# An antibody Fv against a Chryseobacterium FMN reductase

The target was the NADPH-dependent FMN reductase from Chryseobacterium: MYDDLSALPHFDTSLTDRDTPDEVLNIREKIEHSAGVLFSTPEYIFSIPSRLKNLLEWCVSTTVFSGKQVAVITASADGEKGHEELVMILKTLGATIEHQHQLLIKGIKGRFKDGLLENNTFARVSTLITDFESVVSHN

The starting Fv, with VH and VL each numbered sequentially: VH: QVQLQQPGAELVKPGASVKLSCKASGYTSPAYLDHWVKQRPGHGLEWIGEIFLEYGYANYNEKIQKKATLTADKSSSTAFMQLSSLTSEDSAVYYCARFITPLGEYVWGAGTTVTVSS VL: DILLTQSPAILSVSPGERVSFSCRASQSVLYNLHWYQQRTNGSPRLLIKYASLLVSGIPSRFSGSGSGTDFTLSINSVESEDIANYYCQQDQDAPLTFGSGTKLEIK

Predicted starting complex, target first:
Amino acid sequence: MYDDLSALPHFDTSLTDRDTPDEVLNIREKIEHSAGVLFSTPEYIFSIPSRLKNLLEWCVSTTVFSGKQVAVITASADGEKGHEELVMILKTLGATIEHQHQLLIKGIKGRFKDGLLENNTFARVSTLITDFESVVSHN
Amino acid sequence: QVQLQQPGAELVKPGASVKLSCKASGYTSPAYLDHWVKQRPGHGLEWIGEIFLEYGYANYNEKIQKKATLTADKSSSTAFMQLSSLTSEDSAVYYCARFITPLGEYVWGAGTTVTVSS
Amino acid sequence: DILLTQSPAILSVSPGERVSFSCRASQSVLYNLHWYQQRTNGSPRLLIKYASLLVSGIPSRFSGSGSGTDFTLSINSVESEDIANYYCQQDQDAPLTFGSGTKLEIK
């Protein structure tokens, strides 16, 4: 699990292939050696968060996502545009994203009861995660 | 291959209860969700609810009158639906359907025909 | 609730014709839309999963397309065994919902 993208420096094209910051090299390596990558992200201003976009920009010059099994869960008030954007970017980077490994959770703040995710949303998320784990472990 | 076994028919009197079963045969590694669907004669398909076999948590269709209570026995891969306070409107075929991994597909039982008659 | 609207209610075609079934969702379901065939006295049979993925054992004359809110099931050359009701179903959000169905008749 990688959940603190604030440690990544802003993308710099002059550093993508040489003198690349250690934080960037570290996350590229983790992606490269993973069996699959699950993205869980909100939407900001009809797009993916800037820190997530920054991570993806650091990966453009690499093959870490080529043929990589990827799942995407977008959770926000709406999220359609951000979801579409993230899937498009990841496919452009060469990722494999199955239809069943995509989920859009609208109205995420209203899906918690007593601090716990409601059973319906938990069911949709758990089904996706279980199927994704089965697919990536079979490879 | 996975098959879901449901009893073929149940005849019950108005006001009574019946407990329907849905047992998987074959390998069913953690099939998290067993779904139940009602179909009255001449009508479409109506989702009743779902239950996690692993955890026993259930979700119900809040837009219809709750007649059902879902339970599960994880060790036997069996899901149960108890229907209570039965009326003639509850006469229907009741299907179970289960999402099976890594197949990534819903597998359906043949259904149980429940007839409520005096 | 996500309403699925199927049209038309009845399709009447000749053997060998191409036929298409329409399903519209009241809000986006991404690809979480599935198609079923139900013959008289039969249980639902999954044909197409996740909008367009053909289920193993289903004849290749069946196909599905669409995403978001508009979905189509197609049979490229209808056979007499295809007489049935056809339903779409979404599992994007609970309650899970089905369309009202389209009955396929052969002239």

Every structure and binding outcome described here was predicted by computer, not measured.

## The VL loops and their VH neighbours

The first mutant combined Y to H at VL position 50 with D to W at VL position 93, and binding was predicted to weaken greatly. In the template, the best design so far, VL Y50 lay against target H99 and Q100 and made a backbone hydrogen bond with H99. VL D93 formed a salt bridge with target R111, which tryptophan cannot do. The mutant could not be placed reliably on the target, and either replacement could have been responsible.

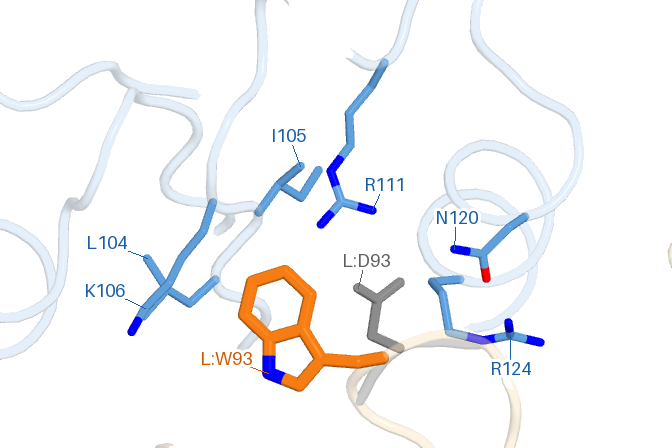
D to W at VL position 93, overlaid on the template's pose near target K106, R111 and R124, with the old side chain gray, the new one orange and target residues blue. In every panel, a dashed line is a polar contact in that particular model; the text counts only contacts that most of the models share.

Pairing Y to D at VH position 32 with Q to N at VL position 92 destabilized the modelled complex. VH position 32 made no lasting contact in either form. VL Q92 had hydrogen-bonded to the backbone of target L104, whereas the shorter N92 made a backbone hydrogen bond with target R111. The binder shifted, gaining contacts around target L116 and N119 but losing the salt bridge from VH E50 to target R124. Glutamine's extra reach may have helped hold the original pose.

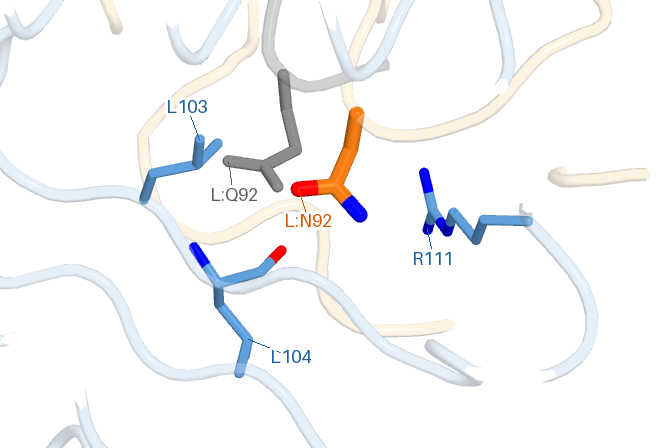
Q to N at VL position 92, with target L103, L104 and R111.

After Y to T at VL position 31 and D to Q at VL position 91, predicted affinity was about level with the template's. VL Y31 had rested on target H99 and Q102, while threonine only grazed H99. VL position 91 remained at the fringe of target R124. VL L30 lost much of its packing, but it and VL S28 made new contacts with target E80, which perhaps compensated. The template was retained.

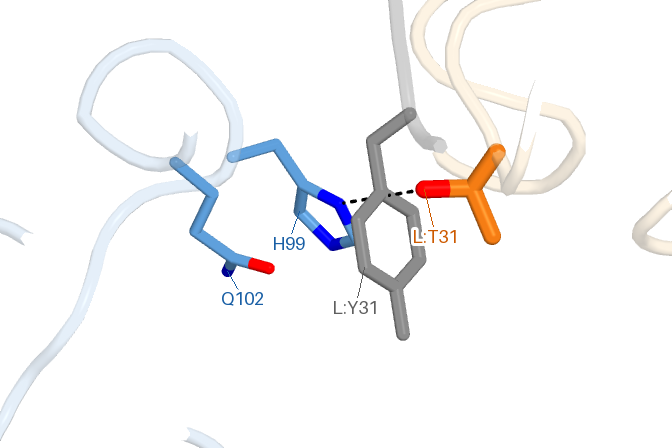
Y to T at VL position 31, with target H99 and Q102.

When F to N at VH position 52 and S to D at VL position 52 were introduced, binding was expected to become far weaker. VH F52, in CDR-H2, had covered target F122, A123 and S126, a helical surface well suited to a broad nonpolar ring. VL S52 had only brushed target H99. No dependable binding mode emerged. Losing the ring was the likelier cause, though the pair left that open.

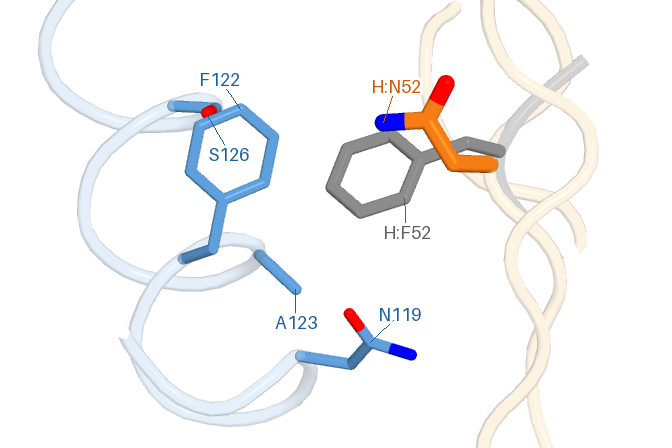
F to N at VH position 52, overlaid on the template's pose beside target F122, A123 and S126.

The combination of D to W at VL position 91 and D to Y at VL position 93 severely destabilized the predicted complex, leaving its geometry uncertain. These CDR-L3 aspartates had faced arginines, D91 loosely near target R124 and D93 paired with target R111. Large neutral rings removed that charge matching and may have crowded the site. Both mutants lacking VL D93 had now fared badly, each alongside a second replacement.

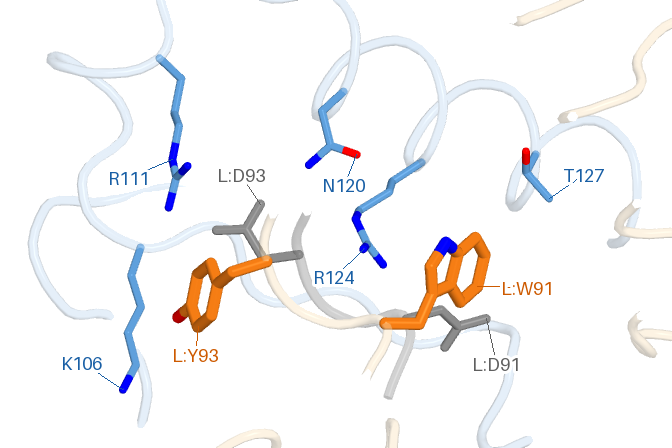
D to W at VL position 91 and D to Y at VL position 93, with target R111, N120 and R124.

## CDR-L1 and the target strand

After L to S at VL position 30 alone, the binder showed a large loss in predicted affinity. The leucine had nestled against target H83, Q102, L103 and L104, where a helix meets a strand. With serine, the binder found no convincing position. A small polar side chain presumably could not replace leucine's hydrophobic bulk, and here the loss belonged to a single replacement.

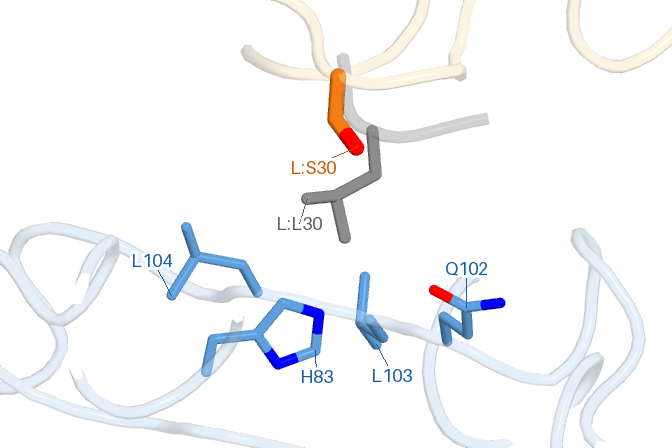
L to S at VL position 30, with target H83, Q102, L103 and L104.

With S to A at VL position 28 and S to R at VL position 52, computed binding weakened sharply and the pose became unreliable. VL S28 had touched target E80, and VL S52 lay at the edge of target H99. Alanine removed a hydroxyl near an acid, while arginine added bulk and positive charge. Such modest original contacts did not explain so large an effect.

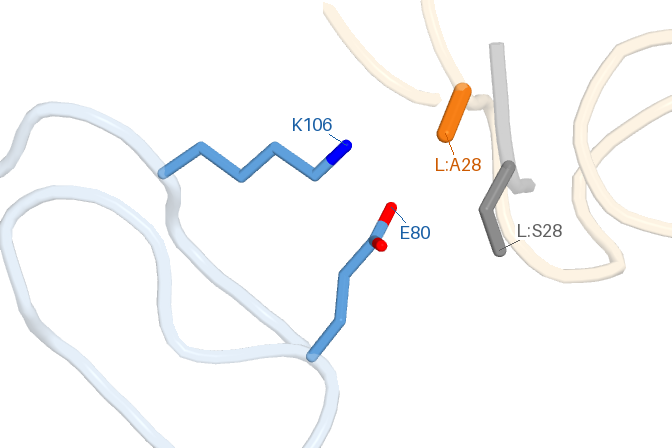
S to A at VL position 28, with target E80 and K106.

## The VH loops and the target helix

Combining F to N at VH position 52 with F to Q at VH position 99 strongly destabilized the modelled complex. The rings had lain along one target helix, VH F52 against F122, A123 and S126 and VH F99 against T127. With amides in their place, no trustworthy pose was found. This suggested that the helix needed nonpolar cover, although neither replacement was tested alone.

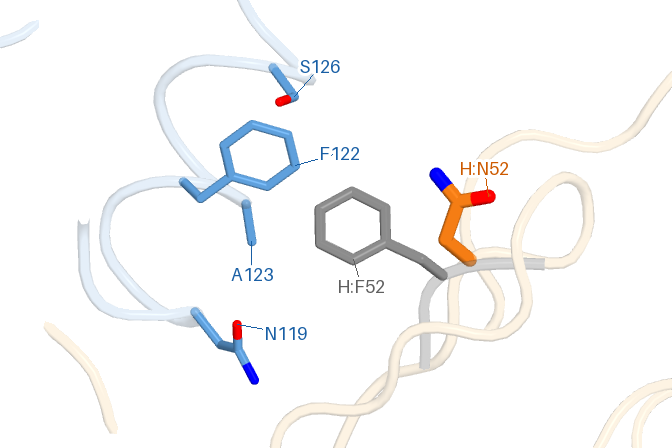
F to N at VH position 52, overlaid on the template's pose near target N119, F122, A123 and S126.

After F to Y at VH position 99 and S to D at VL position 52, the binder gained predicted affinity. Tyrosine kept a ring against target T127, and VL D52 turned a marginal contact with target H99 into a hydrogen bond, as a carboxylate can with histidine. VH T101 lost its contact with target D131, and VL Y50 its backbone hydrogen bond with H99. The credit could not be divided, but VL D52 was evidently tolerable, which pointed to VH N52 in their earlier pairing. Both replacements entered the template.

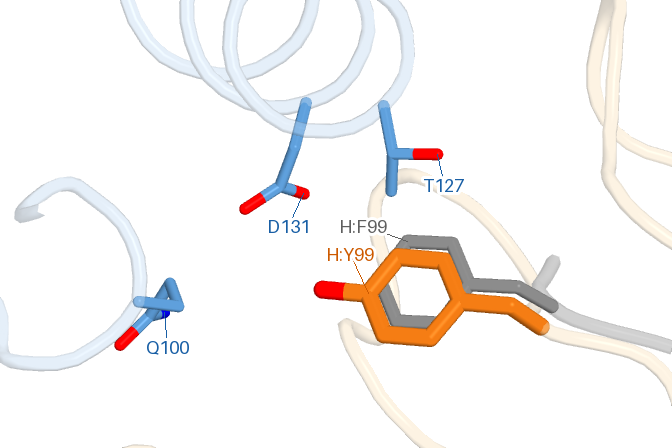
F to Y at VH position 99, with target Q100, T127 and D131.

## The VL loops near target K106 and H99

When Q to K at VL position 27 was introduced, binding was predicted to weaken. The glutamine had skimmed target K106, while lysine made no stable contact, possibly because the positive charges repelled each other. Packing was also lost between VL L30 and target Q102 and between VH T101 and target T130.

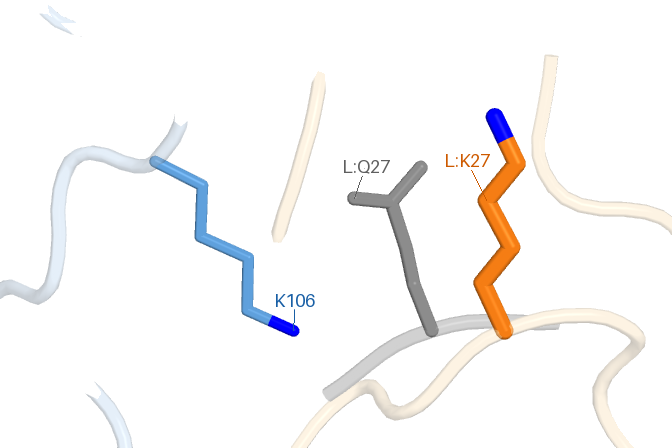
Q to K at VL position 27, with target K106.

Y to M at VL position 31 together with Y to Q at VL position 50 greatly destabilized the computed complex. Both tyrosines had lain against the target's H99 loop. VL M31 still met H99 but not Q102, while VL Q50 lost Q100 and scarcely reached H99. Removing both rings probably left this loop poorly covered.

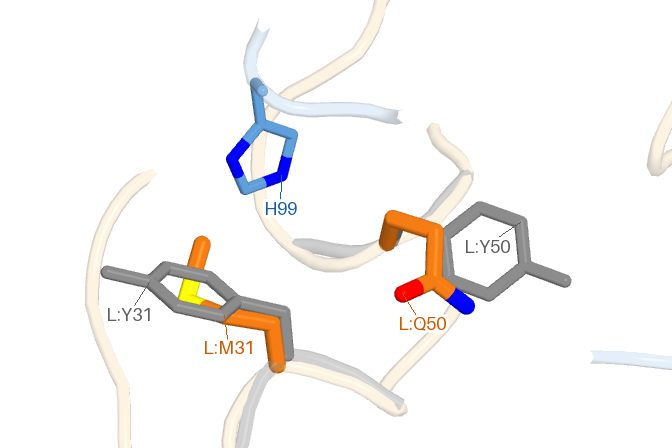
Y to M at VL position 31 and Y to Q at VL position 50 beside target H99, with the template overlaid on the mutant's pose.

## Along the target helix from N120 to D131

After T to H at VH position 101 and A to Y at VL position 94, predicted affinity fell far below the template's. VH T101 had sat against target T130, and VL A94 against target N120. Both replacements put rings where small residues had fitted, so crowding was a plausible reason that no credible pose remained.

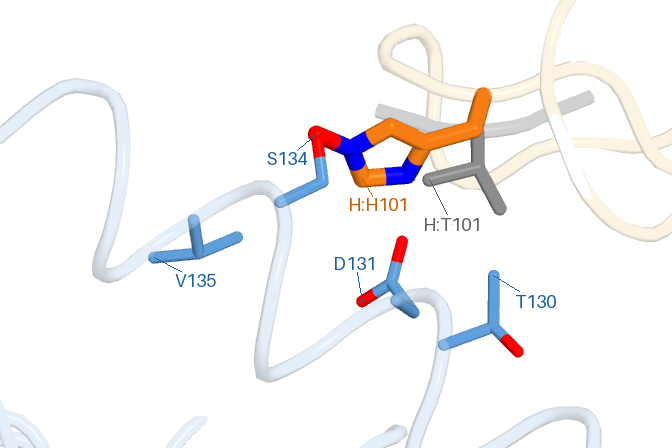
T to H at VH position 101, with target T130, D131, S134 and V135.

With Y to K at VH position 57 and Y to F at VH position 99, binding was expected to weaken. Both positions kept their partners, target F122 and T127 respectively, while VH T101 moved from target T130 to D131. Lysine may have suited F122 less well than a ring, or the hydroxyl of VH Y99 may have mattered, but the contacts did not distinguish these explanations.

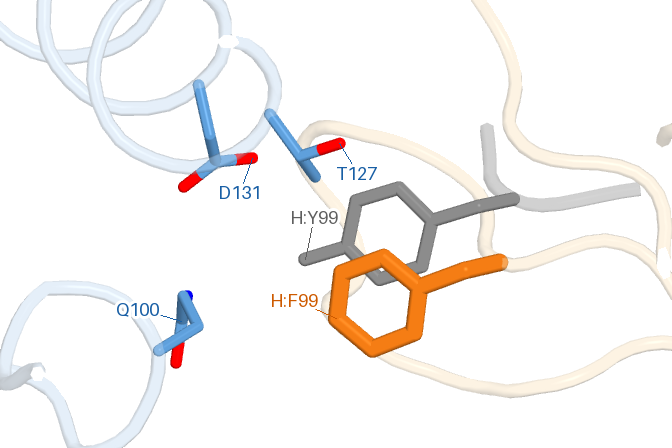
Y to F at VH position 99, with target Q100, T127 and D131.

Y to W at VH position 57 left the modelled complex about as stable as before. Tryptophan leaned on target F122 just as tyrosine had, so the larger ring apparently fitted without adding anything. The template kept its tyrosine.

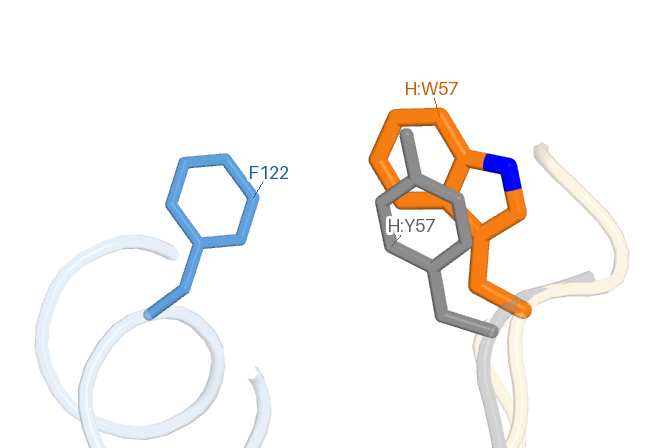
Y to W at VH position 57, with target F122.

## CDR-L1 and the CDR3 loops

After Y to V at VL position 31, the binder lost predicted affinity. Valine kept the contact with target H99 but not Q102. VL L30 traded target H83 for E80, and VH F52 and T101 lost target F122 and T130 respectively. Since the similarly sized threonine had been tolerated in a pair, these wider adjustments may have mattered more than size alone.

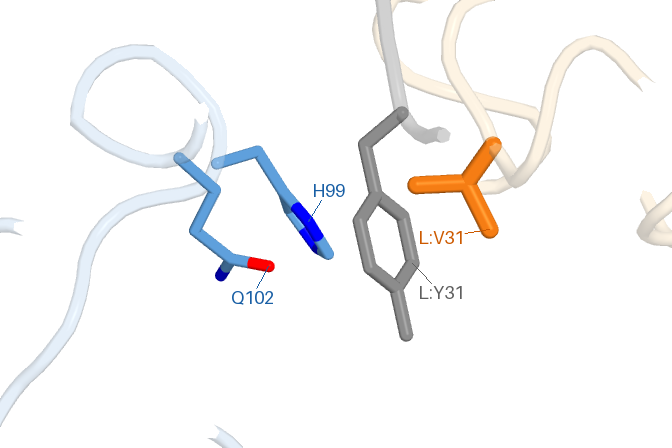
Y to V at VL position 31, with target H99 and Q102.

When P to G at VH position 102 was introduced, binding was predicted to improve. Proline had made only glancing contact with target S134, whereas glycine formed a backbone hydrogen bond with target D131. Glycine has the backbone NH that proline lacks, and its flexibility probably helped CDR-H3 approach the acid. This replacement was carried into the template.

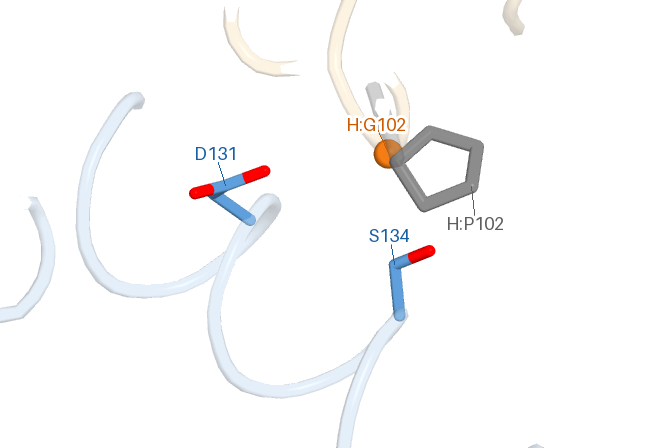
P to G at VH position 102, with target D131 and S134.

Y to M at VL position 31 with A to G at VL position 94 stabilized the predicted complex, and both were kept. VL M31 retained target H99 but not Q102, and VL G94 only lightly touched target N120 and R124. The binder shifted: VH L33 met target T127 and VH Y57 hydrogen-bonded to target N119, although contacts with target F122, T130 and H83 were given up by VH F52, VH T101 and VL L30 respectively. Removing the methyl group may have allowed this reseating, but neither replacement was isolated. Unlike the earlier VL M31 mutant, this one kept VL Y50.

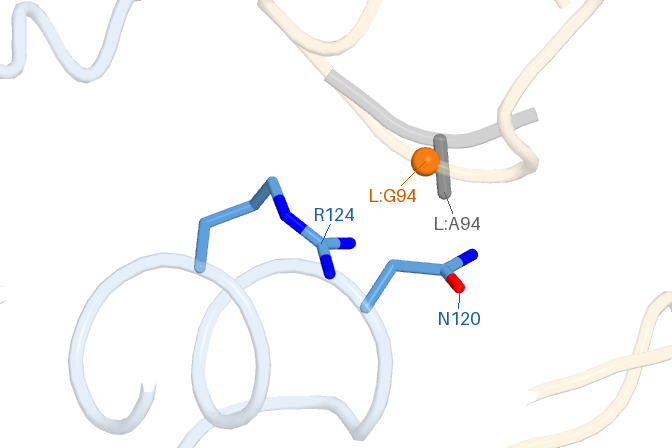
A to G at VL position 94, with target N120 and R124.

## The interface as a whole

That mutant was the best design overall, predicted to bind far better than the starting Fv through a confidently modelled interface. It carried VH Y99 and G102 and VL M31, D52 and G94.

Its sequence was: VH: QVQLQQPGAELVKPGASVKLSCKASGYTSPAYLDHWVKQRPGHGLEWIGEIFLEYGYANYNEKIQKKATLTADKSSSTAFMQLSSLTSEDSAVYYCARYITGLGEYVWGAGTTVTVSS VL: DILLTQSPAILSVSPGERVSFSCRASQSVLMNLHWYQQRTNGSPRLLIKYADLLVSGIPSRFSGSGSGTDFTLSINSVESEDIANYYCQQDQDGPLTFGSGTKLEIK

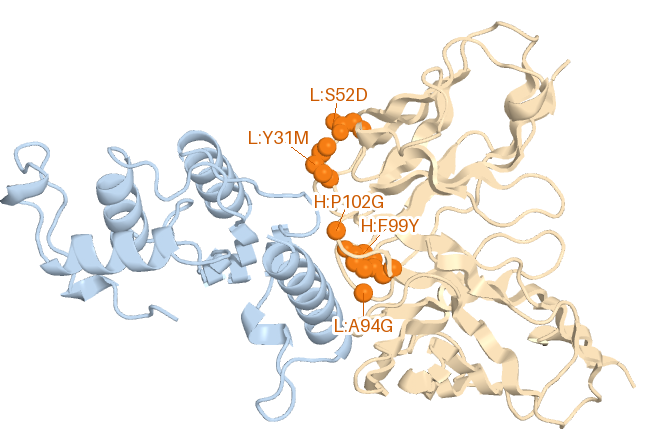
The whole final complex, with the target pale blue, the binder pale orange and side chains that differ from the start as orange spheres.

Along the target helix from N119 to D131, the predictions favored aromatic residues at VH positions 52, 57 and 99, hydrogen bonds to N119 and N120 from VH Y57 and N59, and glycine at VH position 102 offering its backbone to D131. Across the target strand and H99 loop, they favored hydrophobic bulk at VL position 30, glutamine at VL position 92 to reach the L104 backbone, and tyrosine at VL position 50. VL M31 and D52 helped only as members of pairs, and the D52 hydrogen bond was not evident in the final model. Acids at VH position 50 and VL position 93 matched target R124 and R111, though VL D93 also sat near the like-charged target E118.

The predictions argued against serine at VL position 30, lysine at VL position 27 and valine at VL position 31. On the less certain evidence of paired replacements, they also disfavored trading the contact rings at VH positions 52 and 99 or VL position 50 for amides, and putting rings at VL positions 91, 93 and 94 or VH position 101.